The target is GrlR, a T3SS negative regulator from Alphaproteobacteria.

Target sequence: MLPDGRYSAWFRIPDKEGMGIITLADGRLSGGDTVIAYSGSYIQNGDAFTATIATRRHADGQPTIFGIDEVEIDLVGTSKTTTASCRGVVKQRPDVPFEVVLVRMEG

Starting nanobody, numbered sequentially along its chain: QLQLVESGGGLVQAGGSMRLSCAASGTGYIDWVGWHRQAPGKQRELVAKIIGGRPSYDDSVKGRFTISRDNTKNTVYLQMNSLKVEDTAVYYCAAITTSDILNEYWGQGTQVTVSS

Predicted complex (target, then binder):
Amino acid sequence: MLPDGRYSAWFRIPDKEGMGIITLADGRLSGGDTVIAYSGSYIQNGDAFTATIATRRHADGQPTIFGIDEVEIDLVGTSKTTTASCRGVVKQRPDVPFEVVLVRMEG
Amino acid sequence: QLQLVESGGGLVQAGGSMRLSCAASGTGYIDWVGWHRQAPGKQRELVAKIIGGRPSYDDSVKGRFTISRDNTKNTVYLQMNSLKVEDTAVYYCAAITTSDILNEYWGQGTQVTVSS
Repeated sequence: MLPDGRYSAWFRIPDKEGMGIITLADGRLSGGDTVIAYSGSYIQNGDAFTATIATRRHADGQPTIFGIDEVEIDLVGTSKTTTASCRGVVKQRPDVPFEVVLVRMEG
Repeated sequence: QLQLVESGGGLVQAGGSMRLSCAASGTGYIDWVGWHRQAPGKQRELVAKIIGGRPSYDDSVKGRFTISRDNTKNTVYLQMNSLKVEDTAVYYCAAITTSDILNEYWGQGTQVTVSS
């Protein structure tokens, strides 16, 4: 199970990638990058990690790697103490394979 | 490996009801399962899902469609009520397991046609 804390989130689709920072605490997920904010929830059961996330713009800049600012994302993955590897399902782009890796930040 | 087989589609009059089934065979716990649909000339869209045991719905079907899961039969259902002509599409079930997160599994699709 992932402990509460800050994580780097590295994410990609074909031909595009990005990075953000997220905080996991008490089943709540929050974070973002310089342009896009993330908010949502997660559940852990043993090594299983699932999350639901909404994005929105908070500053001028490029849209998400999906080409739109507001998406709903489901993550399904497996965790170790410091990392999680996840597959994403993007509601607005269900045709796009989406991958996310979470790595706990040193603090 | 996971295989998904949809059934239950067909022709129905507007205002009617229909239940789709998605039978799953194979190994692994299904952590995400969803129903997508694709109408002619349109992009595929996710209309209902269960993630972490919790169902949720696209606004276009909320209150009319219900997704459910029978773990004893390893089957996922989509109950569709108050059907409209715009619900006409090929409906696909899709699933992801944590034992094989690199793969998203899809059924073959089942046609739903709503006539006015």

All structures and binding outcomes here are computed predictions, not measurements.

Problem: The binder's Lys49, in CDR2, forms a salt bridge with target Asp74. What does K49N do?

Solution: The candidate ranks worse than the start, which remains the reference. No reliable pose emerges, but losing the charge pair is a likely cause.

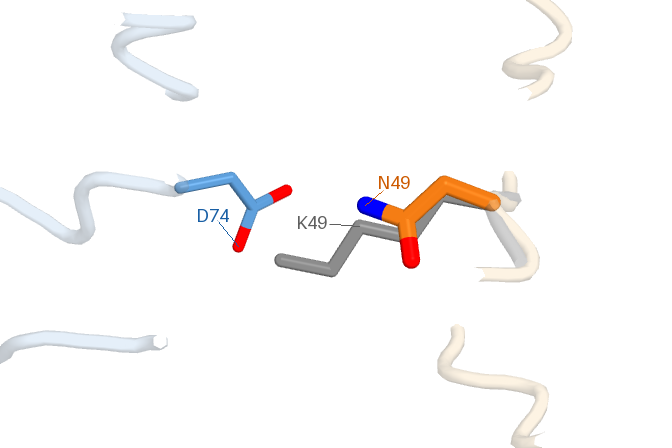
K49N overlaid on the earlier pose near Asp74, with the old side chain gray, the new one orange and target residues blue. In every panel, a dashed line is a polar contact in that particular model; the text goes by what most predictions agree on, which may be fewer bonds.

Problem: Gly52, also in CDR2, only grazes target Ile43 and Thr50. How does G52N fare?

Solution: It ranks far better and becomes the reference. Asn52 rests against Ile43 and hydrogen-bonds to Thr50, apparently bridging a gap that glycine leaves open.

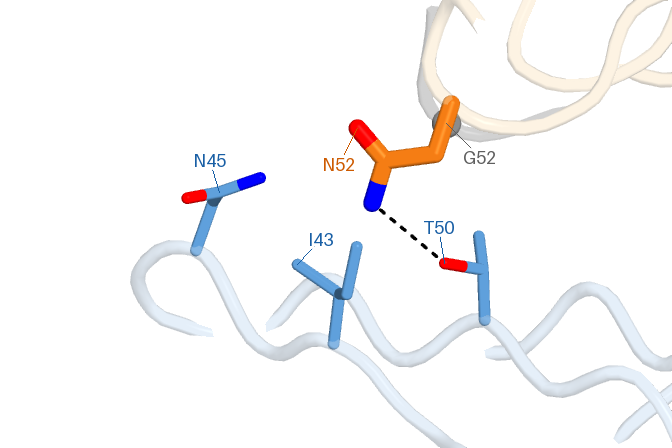
G52N with target Ile43, Asn45 and Thr50.

Problem: In CDR3, Leu102 makes a backbone hydrogen bond to target Arg87. What follows from L102I?

Solution: The mutation is predicted to weaken binding. Ile102 meets target Gly77 and Ser85, while binder Ile101 loses both, along with target Cys86. Branching nearer the backbone may shift the loop, at a cost that new contacts with target Pro94 and Arg87 do not repay.

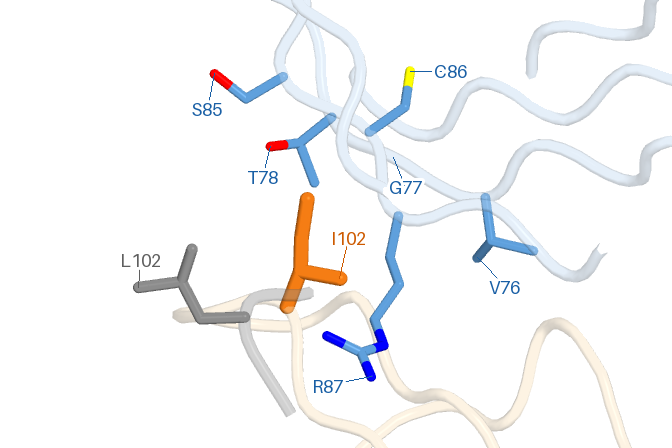
L102I, with the old binder overlaid on the new pose, near target Gly77, Ser85 and Arg87.

Problem: Thr98 of CDR3 lies against target Ala48. How does T98L compare?

Solution: This candidate ranks worse. Leu98 keeps Ala48 and adds target Val76, Gly77 and Thr78, so the contacts do not explain the decline.

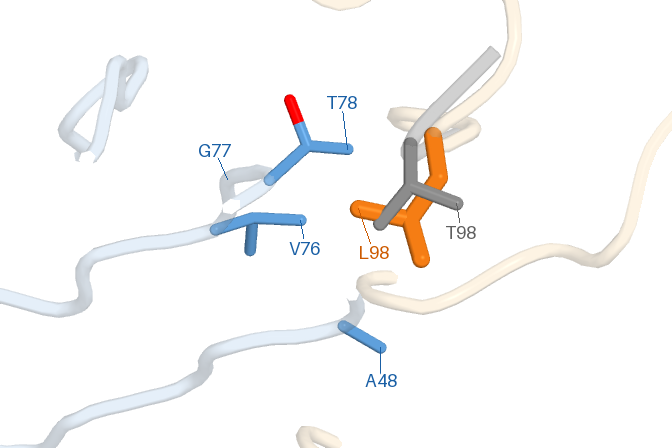
T98L with target Ala48, Val76, Gly77 and Thr78.

Problem: Ile51 in CDR2 touches target Thr50, Thr52 and Asp74. What is the effect of I51F?

Solution: It ranks better and is carried forward. Phe51 covers target Thr50, Ala51, Asp74 and Val76, while Val76 exchanges binder Trp32 for Thr98 as a neighbor. The broad ring probably suits the surface formed by these strands.

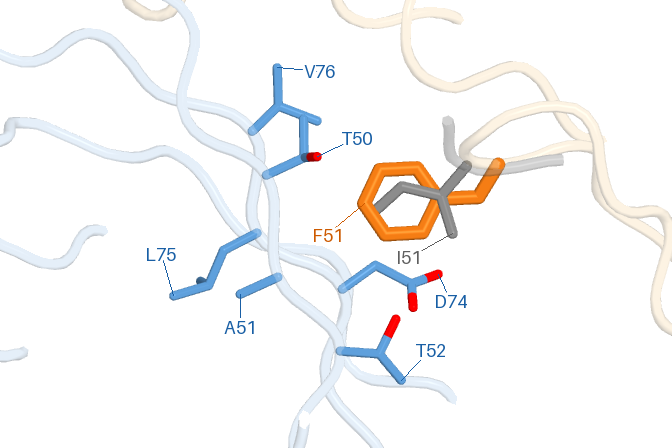
I51F with target Thr50, Ala51, Thr52, Asp74 and Val76.

Problem: Trp32 in CDR1 packs against target Asp74 and Val89 and hydrogen-bonds to the aspartate. Where does W32Y rank?

Solution: It ranks far worse. Tyr32 touches both residues but lacks the hydrogen bond, and binder Phe51 loses target Val76. An aromatic ring alone seems insufficient without tryptophan's size and well-placed NH.

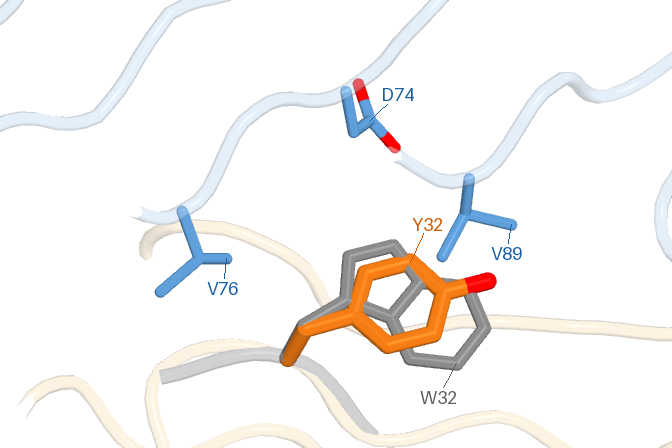
W32Y with target Asp74, Val76 and Val89.

Problem: Binder Phe51 spans target Thr50, Ala51, Asp74 and Val76. What happens with F51V?

Solution: Binding is predicted to weaken sharply. Val51 reaches only Asp74, suggesting that it is too small to cover the patch. A new salt bridge from binder Lys49 to target Glu72 does not compensate.

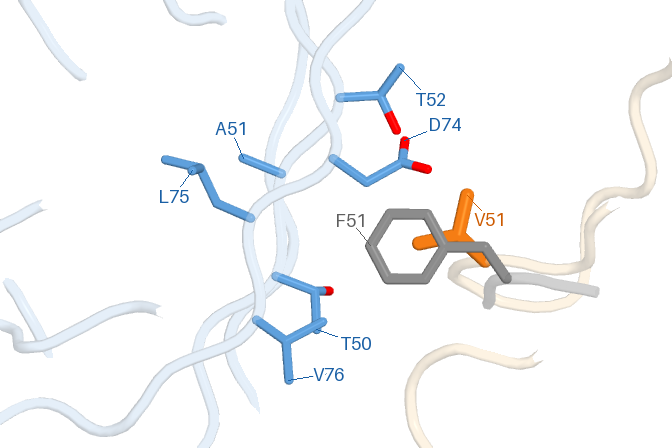
F51V with target Thr50, Ala51, Asp74 and Val76.

Problem: What does W32V do at the binder position that engages target Asp74 and Val89?

Solution: The candidate ranks far worse and cannot be placed with confidence. Valine has neither a broad ring nor a side-chain hydrogen-bond donor, and both probably matter here.

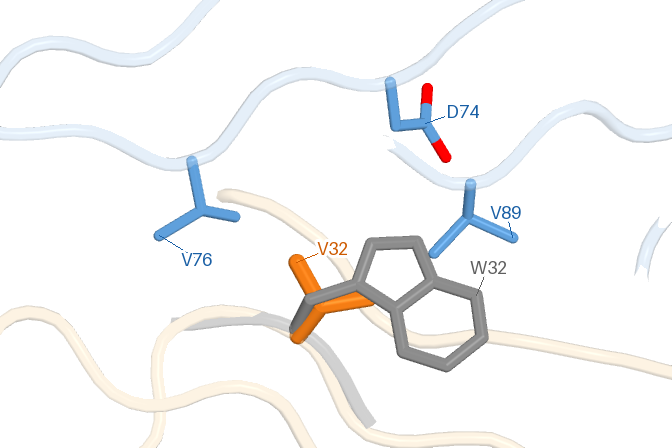
W32V overlaid on the earlier pose near target Asp74, Val76 and Val89.

Problem: Ile101 in CDR3 contacts target Val76, Gly77, Ser85 and Cys86, with a backbone hydrogen bond to Arg87. How does I101P fare?

Solution: The mutation is predicted to strengthen binding and joins the reference. Pro101 retains only Gly77, while binder Trp32 regains Val76. The contacts offer little explanation, though proline's restricted backbone may hold the loop in a useful shape.

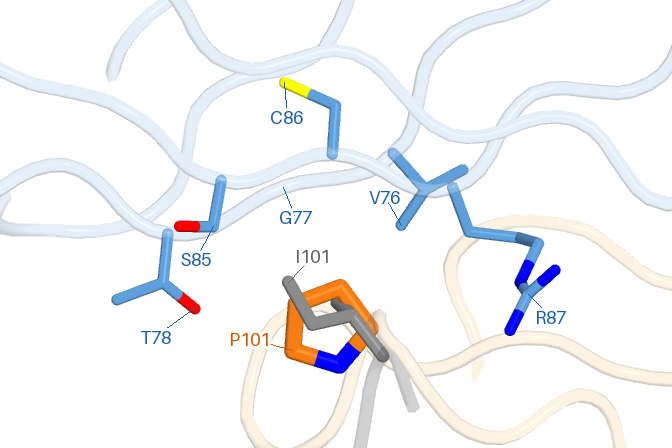
I101P with target Val76, Gly77, Ser85, Cys86 and Arg87.

Problem: Ile96, earlier in CDR3, sits against target Val76 and Arg87. What does I96P bring?

Solution: It ranks far worse, with no dependable pose. Proline may both remove useful packing and distort the base of the loop.

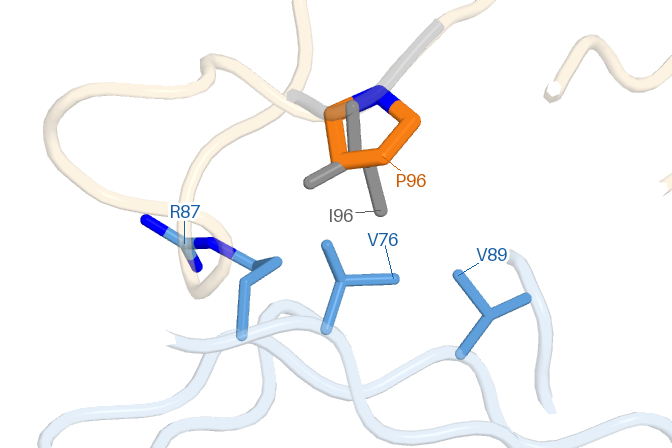
I96P overlaid on the earlier pose near target Val76, Arg87 and Val89.

Problem: Binder Pro101 touches target Gly77. How does P101F compare?

Solution: The candidate ranks worse. Phe101 finds no lasting contact, and binder Leu102 instead meets target Gly77, Ser85 and Cys86. Binder Phe51 and Thr98 both lose packing, which suggests an unfavorable rearrangement.

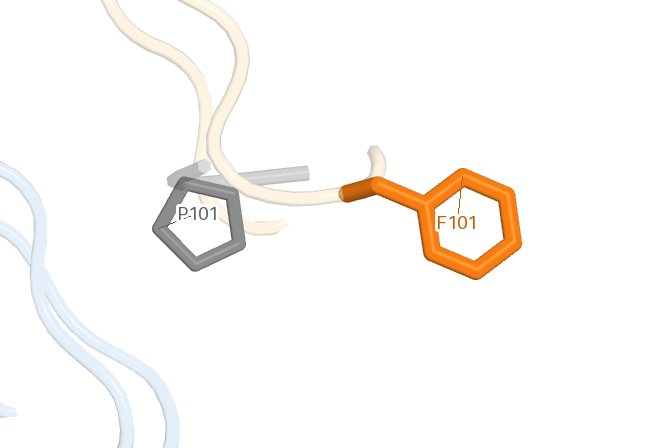
P101F, with the old binder overlaid on the new pose and no target residue near enough to draw.

Problem: Asp31 in CDR1 rests against target Val76. What is the effect of D31L?

Solution: The mutation is predicted to weaken binding greatly. Leu31 still touches Val76, which gains binder Pro101 as a neighbor and loses Thr98. These small shifts do not account for so large a drop; aspartate's charge or polarity may matter.

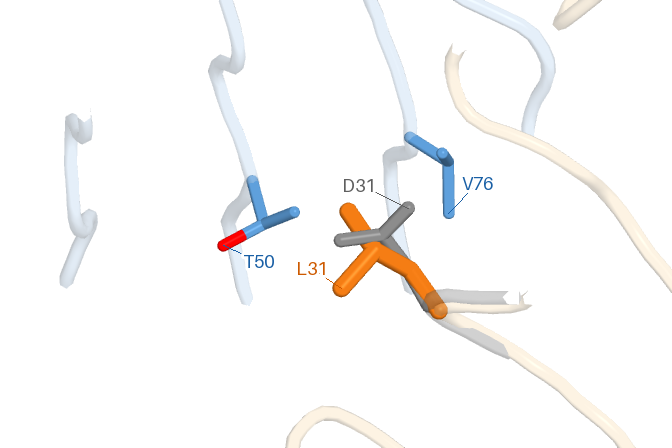
D31L with target Thr50 and Val76.

Problem: What happens when P101M replaces the binder proline beside target Gly77?

Solution: It ranks worse. Met101 has no stable partner, binder Leu102 moves onto target Gly77, Ser85 and Cys86, and binder Thr98 loses its backbone hydrogen bond to target Thr78. The resemblance to P101F supports a loop-shaping role for proline.

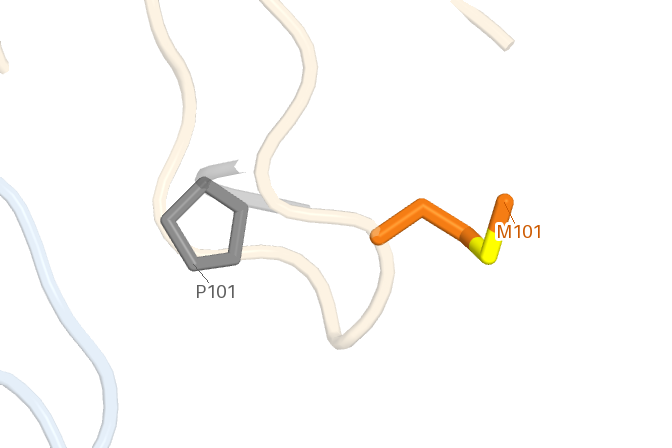
P101M, with the old binder overlaid on the new pose and no target residue near enough to draw.

Problem: Binder Phe51 lies across target Thr50, Ala51, Asp74 and Val76. Where does F51N rank?

Solution: This candidate ranks far worse. Asn51 hydrogen-bonds to target Thr52, Asp74 and the Ala51 backbone, but gives up the packing on Thr50 and Val76. Polar groups must shed water to form such bonds, so the gain probably falls short of what the ring provides.

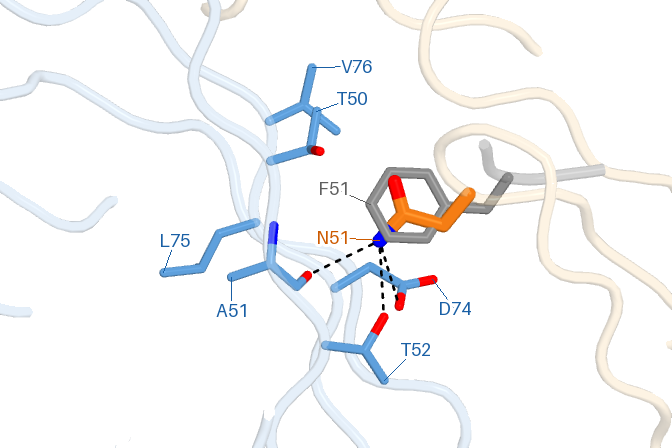
F51N with target Thr50, Ala51, Thr52, Asp74 and Val76.

Problem: Binder Thr98 now touches target Ala48 and Val76 and makes a backbone hydrogen bond to Thr78. What does T98H do?

Solution: It ranks better and becomes the reference. His98 keeps Ala48 and Thr78, leaves Val76, and both packs against and hydrogen-bonds to target Asp47. Binder Pro101 also gains target Ser85 and a backbone hydrogen bond to Arg87. A polar partner for Asp47 may be what histidine offers and leucine cannot.

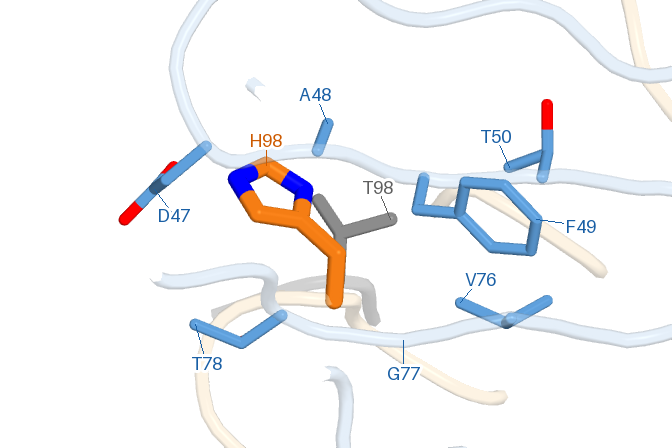
T98H with target Asp47, Ala48, Val76 and Thr78.

Problem: Asn103 in CDR3 just brushes target Arg87. What follows from N103H?

Solution: The candidate ranks about the same, and the reference stays. His103 is equally marginal against Arg87, so this position probably contributes little.

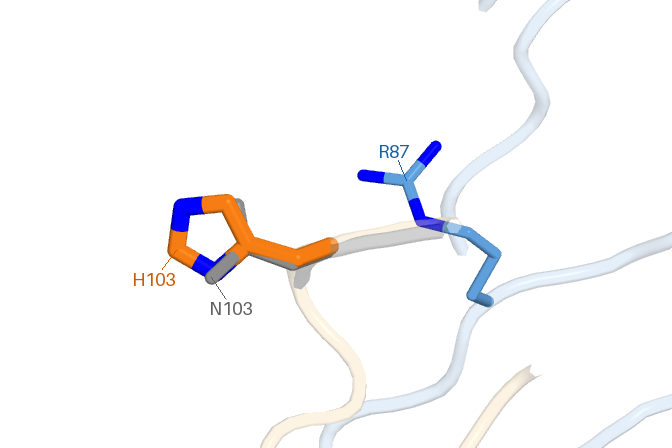
N103H with target Arg87.

Problem: Binder Lys49 still pairs with target Asp74. How does K49S fare?

Solution: Binding is predicted to weaken substantially. Ser49 scarcely reaches Asp74, and binder Pro101 loses its hold on target Ser85 and Arg87. As with asparagine, a short neutral side chain seems unable to replace the salt bridge.

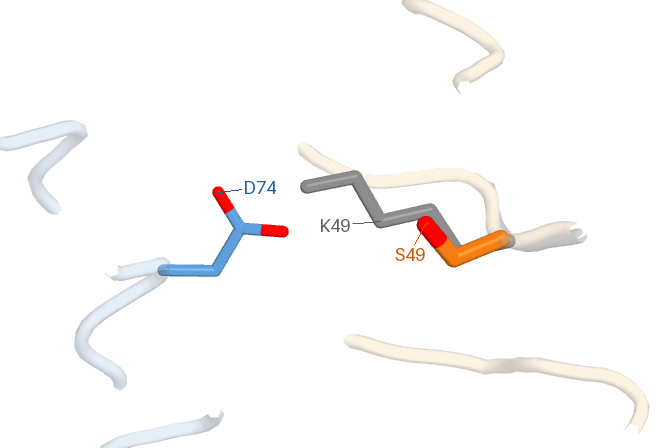
K49S with target Asp74.

Problem: Binder Ile96 contacts target Val76 and Arg87. What is the effect of I96N?

Solution: It ranks far worse and yields no trustworthy pose. Since asparagine lacks proline's backbone constraint, lost hydrophobic packing is the simplest reason that fits both mutations.

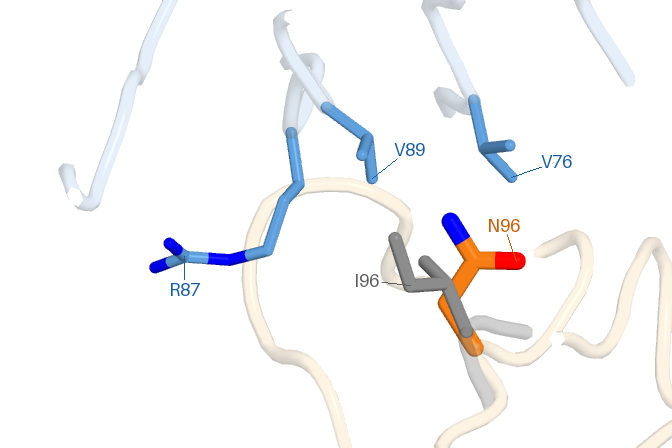
I96N overlaid on the earlier pose near target Val76, Arg87 and Val89.

Problem: What does F51K do where the binder's ring meets target Thr50, Ala51, Asp74 and Val76?

Solution: The candidate ranks far worse, and its placement is uncertain. Despite the nearby aspartate, a flexible, charged chain appears to be a poor substitute for a flat nonpolar surface.

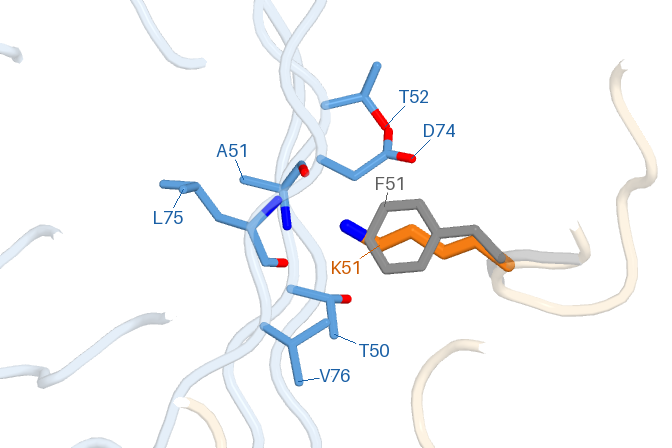
F51K overlaid on the earlier pose near target Thr50, Ala51, Asp74 and Val76.

The best design overall carries G52N, I51F, I101P and T98H. It ranks far better than the start, and its interface is predicted with confidence.

Final sequence: QLQLVESGGGLVQAGGSMRLSCAASGTGYIDWVGWHRQAPGKQRELVAKIFNGRPSYDDSVKGRFTISRDNTKNTVYLQMNSLKVEDTAVYYCAAITHSDPLNEYWGQGTQVTVSS

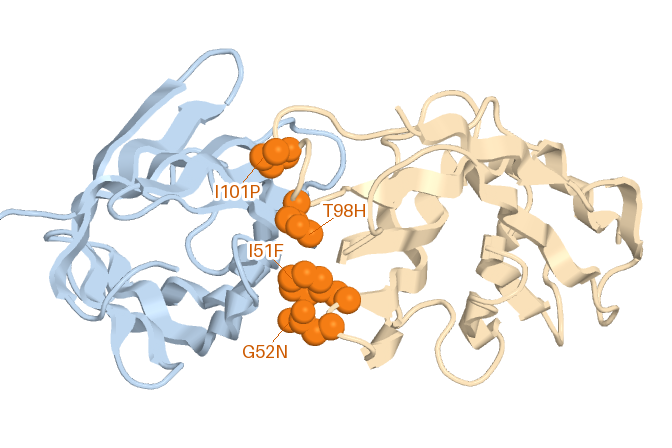
The final complex, with the target pale blue, the binder pale orange and the side chains that differ from the start as orange spheres.

The predictions favor a binder that surrounds target Asp74 and covers the neighboring strands. On the binder, this calls for Lys49 as a salt-bridge partner, Trp32 as a large ring with a hydrogen-bond donor, Phe51 as a broad nonpolar surface, and a hydrophobic Ile96 against target Val76 and Arg87. Around that core, the preferred polar residues are binder Asn52, reaching target Thr50, and binder His98, reaching target Asp47. In CDR3, Pro101 followed by Leu102 is favored, possibly for the shape it gives the loop.

The predictions argue against short neutral residues at binder position 49, smaller residues at 32, small or polar ones at 51, proline or asparagine at 96, phenylalanine or methionine at 101, and leucine at 31 or 98. Extra contacts alone are a poor guide: the favored hydrogen bonds are those added while the core packing and salt bridge stay in place.